Tuning a nanobody against pyridoxamine 5'-phosphate oxidase

A phenylalanine, with its broad hydrophobic ring, sits in a loop between a helix and a strand of pyridoxamine 5'-phosphate oxidase from Actinomycetes. The surface around it is the site considered here, and the binder is a nanobody of 120 residues. All structures and binding outcomes below come from computer prediction, and none has been measured.

Target sequence: MSVKVDLDRLSGTLADFTFAYLVTVGDDFRAHTVAVSPVLSGGTFDVGPVGNGTRRNTSAHPDVTLVWPPHDPGGHSLIVDGRGRVDGDAVTVTPVGAVLHRPAPT

Starting nanobody: QVQLQESGGGLVQPGGSLRLSCAASGSDFSTLVAGWYRQTPGNQRELVATINDRGGTNYADSLKGRFTISRENAENTVYLQMNSLKPEDTAIYYCKYYVTDDDGTLTEYWGQGTQVTVSS

Modelled complex:
Amino acid sequence: MSVKVDLDRLSGTLADFTFAYLVTVGDDFRAHTVAVSPVLSGGTFDVGPVGNGTRRNTSAHPDVTLVWPPHDPGGHSLIVDGRGRVDGDAVTVTPVGAVLHRPAPT
Amino acid sequence: QVQLQESGGGLVQPGGSLRLSCAASGSDFSTLVAGWYRQTPGNQRELVATINDRGGTNYADSLKGRFTISRENAENTVYLQMNSLKPEDTAIYYCKYYVTDDDGTLTEYWGQGTQVTVSS
């Protein structure tokens, strides 16, 4: 179940989360997932330094996703789709859309 | 590979304070998130507080204002300052670290637990 989040309310929503996964896609169409602590400033996420594989994927395929997992079991994940840019050894992500997602009950 | 050393627990009267610490040691790791959980007999571990490598914090709603998580800038040590302690805060407190390698692979480590007992 997903609920759209307006981008201008991201900072308030982020207060409930502590870390994220950055998901990038390589030329082999494989998702590459790494744990990060993104900081939102001026409407853009500073993801910080990431490995060579993630930087290469981001440069080649800048449509990326950030996923904040739920704090508690059964809670919501925050999912932000965005455009990634490599700056040195770091990545920044400009959000284009965001949702809160809760998995189906098991 | 990473070892956690918890300290600072013990017996305290209601209204008192304790400061827990958890130091991480080992080679070639970076801490992404560290925090504290607590557990009473017959219950699941519950979140107390977390802090990430950018200083962002999260607290269980019922504990806001009484507990403060912090970390030492240069060391892999996190602290939990517990004020205005109540008998219901009696539990085993566990520290937990999420650590990353150079590629961002996440590994979870738990401390051994430290007992906090609040009674008159």

Residues are numbered sequentially along each chain, not by an antibody scheme, and belong to the binder unless marked as the target's. Each variant is built on the parent, the best design so far, and compared with it. The starting nanobody cannot be placed reliably on the target, so its residues have no assignable contacts.

Q: Will the target be bound less tightly after V33Y, which puts a large aromatic ring in CDR1?

A: Yes, less tightly, according to the prediction. No dependable pose emerges to explain why.

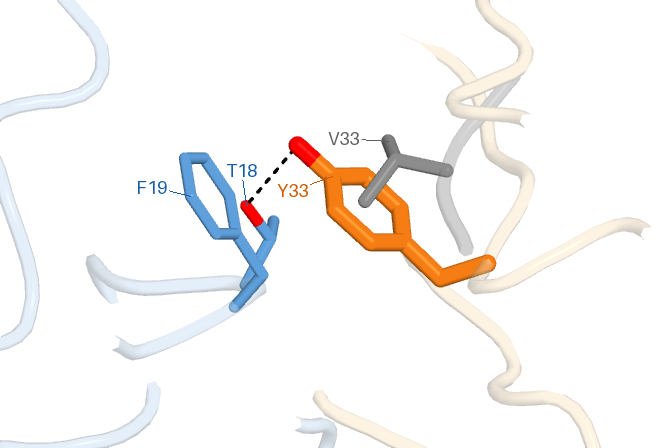
V33Y with target T18 and F19, showing the old side chain in gray, the new one in orange and target residues in blue. Throughout, dashed lines are the polar contacts of just the one model drawn; only those that persist from model to model count as bonds in the text.

Q: Should I expect D53N+Y98F, removing a charge in CDR2 and a hydroxyl in CDR3, to leave binding intact or change it?

A: Expect a change for the worse. The placement stays uncertain, and this pair alone cannot tell us which mutation is responsible.

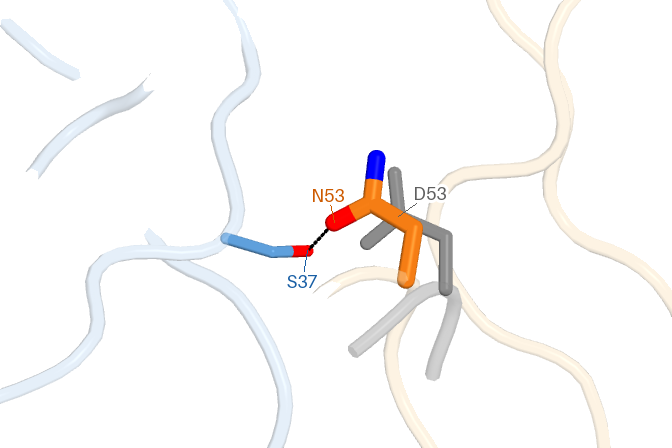
D53N with target S37.

Q: Is binding gained or reduced with L32I+G104T, which brings beta-branched side chains into CDR1 and CDR3?

A: Reduced, in the model. Such branching restricts the backbone, but there are no trustworthy contacts to establish a cause.

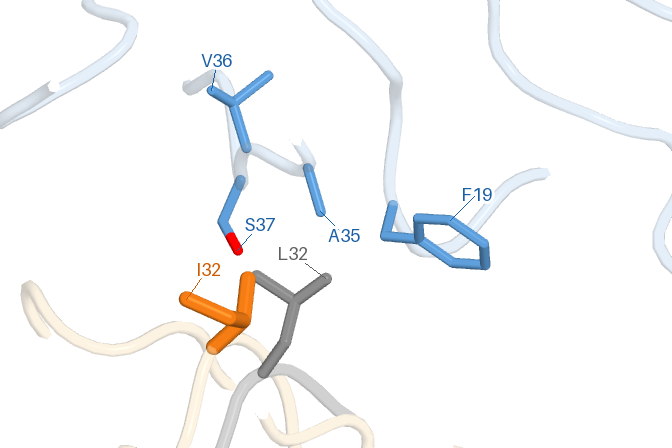
L32I with target F19, A35, V36 and S37.

Q: How is binding affected by Y98F alone?

A: Negatively, the prediction says, with the pose still unresolved. Only a hydroxyl is removed, which suggests that this group is useful.

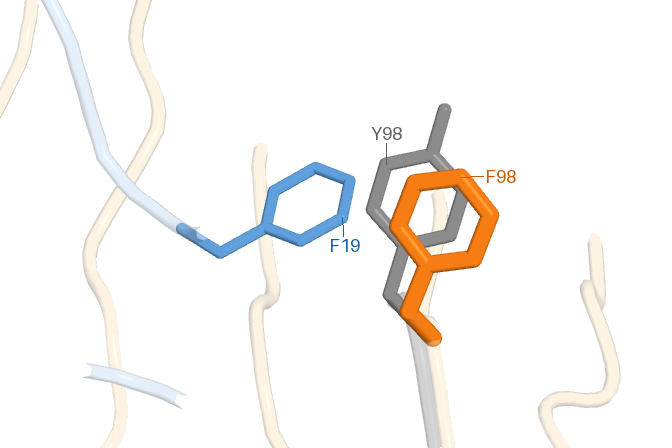
Y98F with target F19.

Q: What happens to affinity when D53T puts a neutral, branched side chain in CDR2?

A: Predicted affinity falls, and no clear pose appears. Simply removing this charge is evidently not enough.

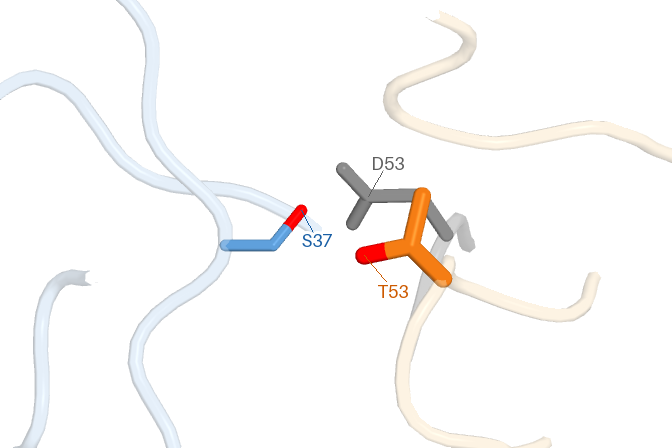
D53T with target S37.

Q: If R54I were built, trading a positive charge in CDR2 for a hydrophobic group, would it beat the parent?

A: Probably not; it is predicted to fall short. Neither design settles on the target, so the reason stays open.

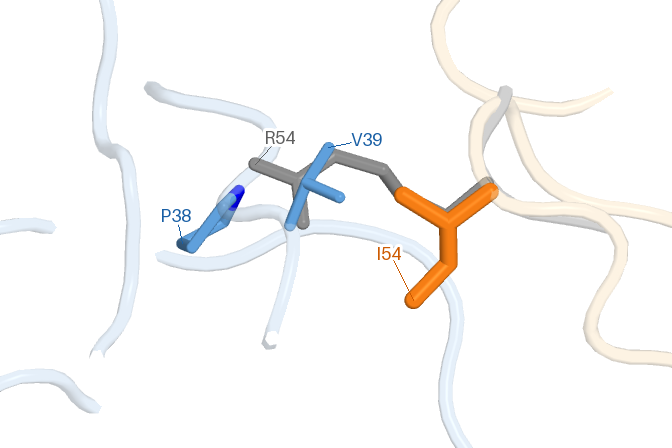
R54I with target P38 and V39, the old binder laid onto the new pose.

Q: Will the target be bound less tightly after L32V shortens a CDR1 side chain?

A: Yes, modelled binding is weaker. Valine has less reach than leucine, though the pose is too doubtful to show whether that matters.

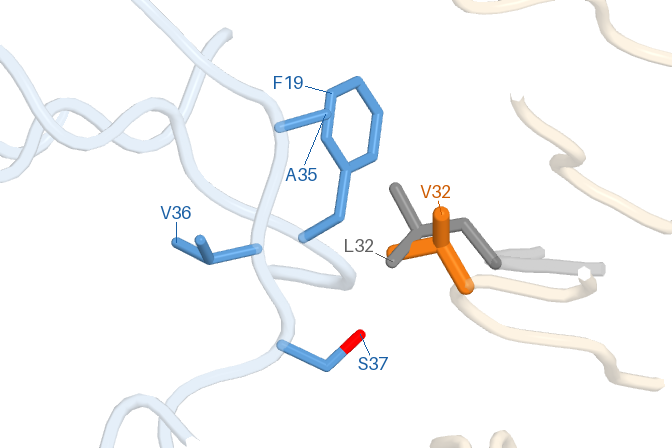
L32V with target F19, A35, V36 and S37.

Q: Should I expect D53N+T57I, both in CDR2, to leave binding intact or change it?

A: Expect a change for the better, and this variant becomes the parent. A credible pose appears, with N53 hydrogen bonding to target S37 and I57 grazing target A15. A neutral amide may suit that serine, but neither mutation is tested alone, so the credit belongs to the pair.

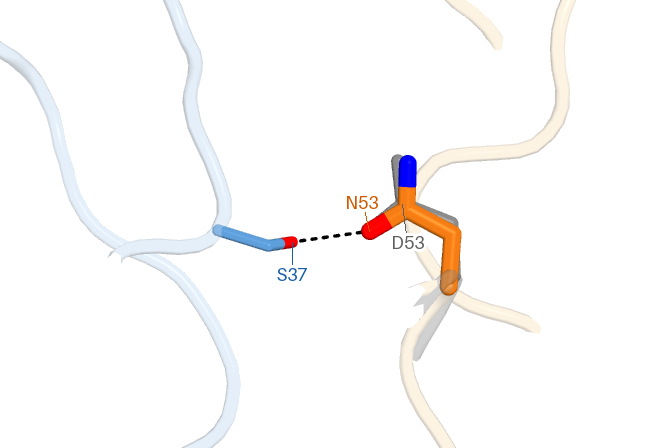
D53N beside target S37.

Q: Is binding gained or reduced with T100M, where the CDR3 threonine just brushes target A35?

A: Sharply reduced, in the prediction, and the pose becomes unreliable. Methionine may be too long for the space beside the target strand.

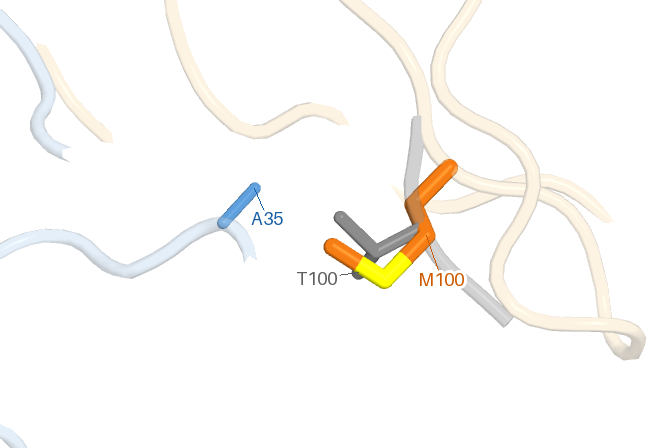
T100M with target A35.

Q: How is binding affected by Y98H, where the tyrosine rests against target F19?

A: Very negatively, in the model, which no longer finds a convincing placement. The smaller, more polar histidine probably makes a poorer partner for the phenyl ring. Since Y98F also fares worse, both the ring and the hydroxyl of tyrosine seem to count.

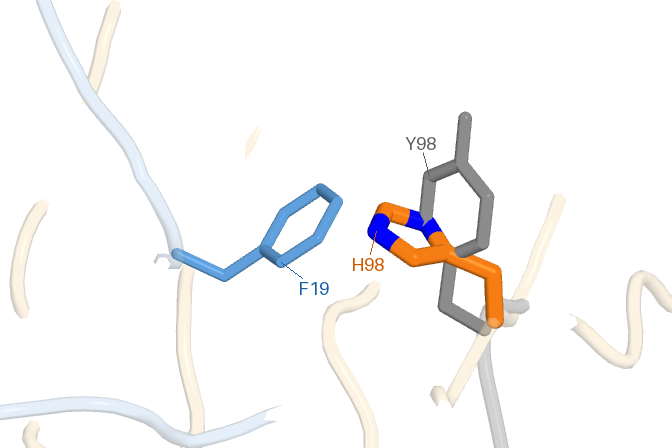
Y98H with target F19, the variant laid onto the earlier design's pose.

Q: What happens to affinity when T105R replaces a CDR3 threonine that has no consistent target contact?

A: Predicted affinity rises, and T105R is carried forward. The longer arginine just reaches target T33, a contact too faint to explain the gain convincingly.

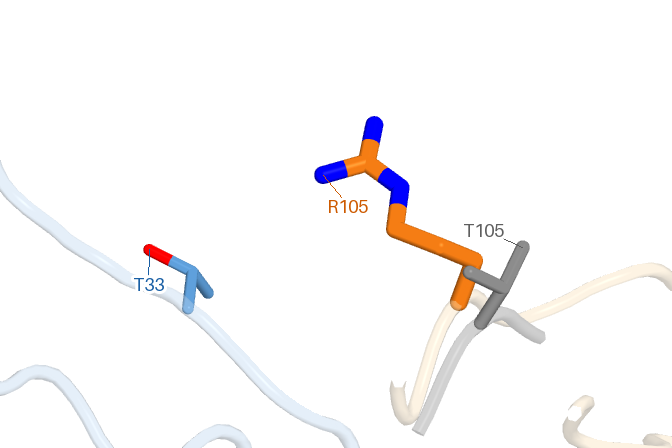
T105R with target T33.

Q: L32 nestles against target F19, A35 and V36, while T50 skims target T18. If L32A+T50D were built, would it beat the parent?

A: Probably not; it is predicted to fall far short, with no settled pose. Alanine may leave a hydrophobic gap, and aspartate may bury an unpaired charge, but the two effects cannot be separated.

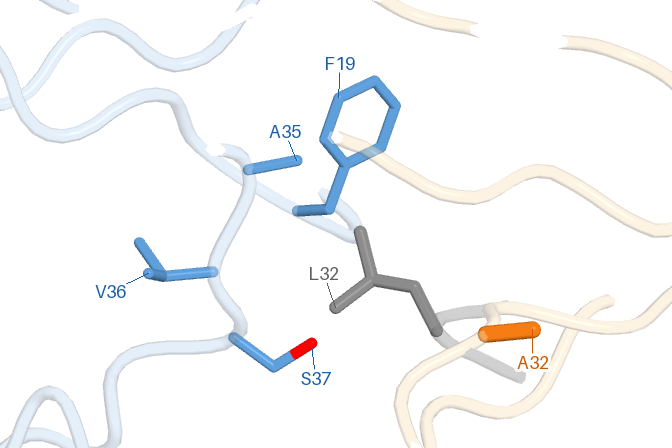
L32A with target F19, A35, V36 and S37, the variant laid onto the earlier design's pose.

Q: Will the target be bound less tightly after V33L+Y98F, which alters two residues lying against target F19?

A: Yes, far less tightly by prediction, and the placement turns uncertain. Y98F is already unfavorable alone in the starting design. Leucine might also crowd the target ring, which would fit the result for V33Y.

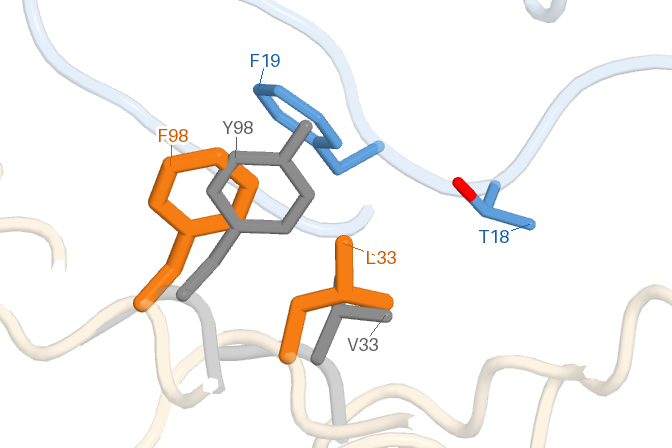
V33L and Y98F with target T18 and F19.

Q: Should I expect G56K, at a CDR2 glycine with no regular target contact, to leave binding intact or change it?

A: Expect a large change for the better, and G56K joins the parent. K56 lies against target A15 and hydrogen bonds to the backbone of target L14, A15 and F17. Binder N58 also gains a hydrogen bond to the backbone of target A15. The target helix ends here, and helix ends of this kind leave carbonyl oxygens exposed, so the positive tip of lysine probably serves as a cap.

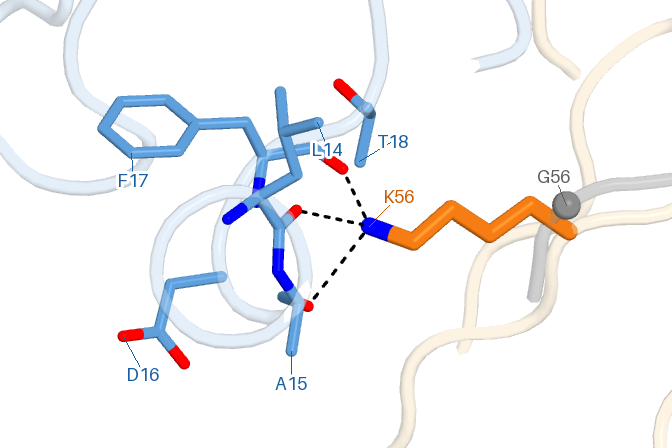
G56K with target L14, A15, D16, F17 and T18.

Q: Is binding gained or reduced with A34V, at a CDR1 alanine that makes no lasting contact with the target?

A: Greatly reduced, in the model. Valine makes no lasting contact either, yet K56 loses its hydrogen bond to the backbone of target A15. Extra bulk within the nanobody may shift the binding loops.

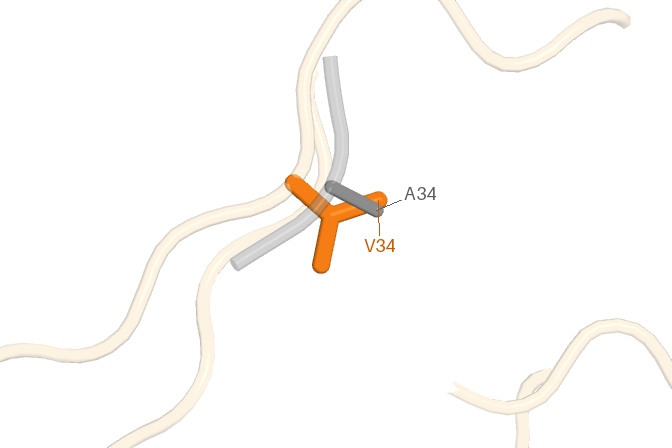
A34V, with no target residue close enough to be drawn.

Q: How is binding affected by T31V, at another CDR1 position without a stable target contact?

A: It isn't, really: the prediction is about the same, and the parent stays. Valine does not engage the target either, and its similar shape probably disturbs little.

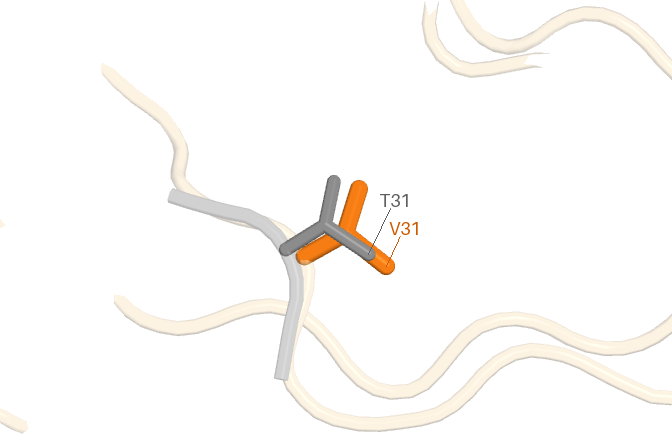
T31V, with no target residue near enough to be drawn.

Q: What happens to affinity when L106F replaces the CDR3 leucine that presses on target F19 and A35?

A: Predicted affinity falls steeply. F106 lies against target Y21, V34 and A35, and no longer against target F19. Binder Y98 gains a hydrogen bond to target Y21, but binder G104 loses its backbone pairing with target A35. The larger ring seems to displace CDR3, at a cost the new contacts do not repay.

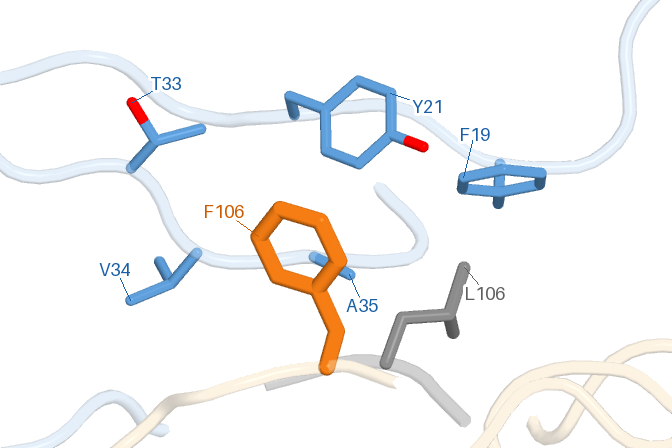
L106F with target F19, Y21, T33, V34 and A35.

Q: R54 forms a salt bridge with target D46, hydrogen bonds to the backbone of target S37, D46 and V47, and leans on target S37 and V39. Binder T100 lightly touches target A35. If R54K+T100D were built, would it beat the parent?

A: Probably not; modelled binding is far weaker and the pose is in doubt. Lysine keeps the charge but likely cannot reproduce the hydrogen bonds of arginine's broad guanidinium group. T100D may share the blame.

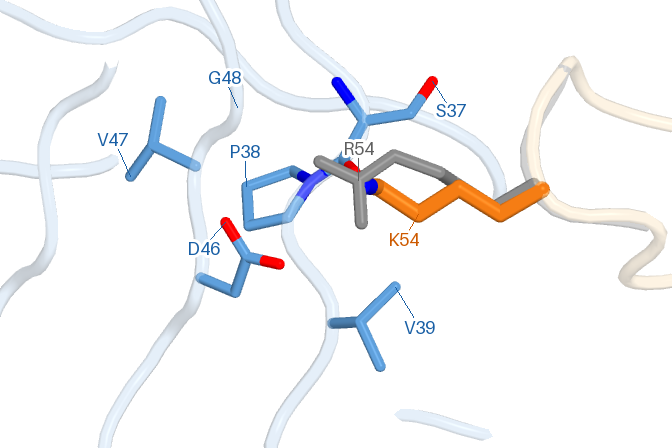
R54K with target S37, P38, V39, D46, V47 and G48, the variant laid onto the earlier design's pose.

The best design overall carries D53N+G56K+T57I+T105R. It is predicted to bind far better than the start, and its interface is modelled with moderate confidence.

Final sequence: QVQLQESGGGLVQPGGSLRLSCAASGSDFSTLVAGWYRQTPGNQRELVATINNRGKINYADSLKGRFTISRENAENTVYLQMNSLKPEDTAIYYCKYYVTDDDGRLTEYWGQGTQVTVSS

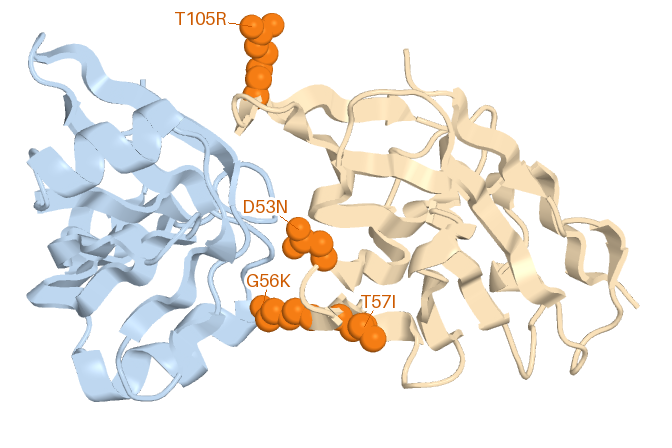
The whole final complex, with the target in pale blue, the binder in pale orange and side chains that differ from the start as orange spheres.

The predictions favor a binder that fits closely around target F19, using the aliphatic side chains of L32, V33 and L106 and the tyrosine ring of Y98. Next to this cluster, the backbone of binder G104 pairs with that of target A35.

In CDR2 they favor hydrogen bond donors, many of them directed at the target's backbone. Lysine at 56 meets the end of the helix, and arginine at 54 reaches target D46 and the nearby backbone. Asparagines at 52, 53 and 58 meet target T18, S37 and A15, respectively. I57 and R105 are retained, though their light contacts explain little.

The predictions argue against resizing the side chains around target F19, removing the hydroxyl of binder Y98, replacing R54, or adding bulk at binder positions 34 and 100. At this site, even a substitution that looks conservative can carry a large predicted cost.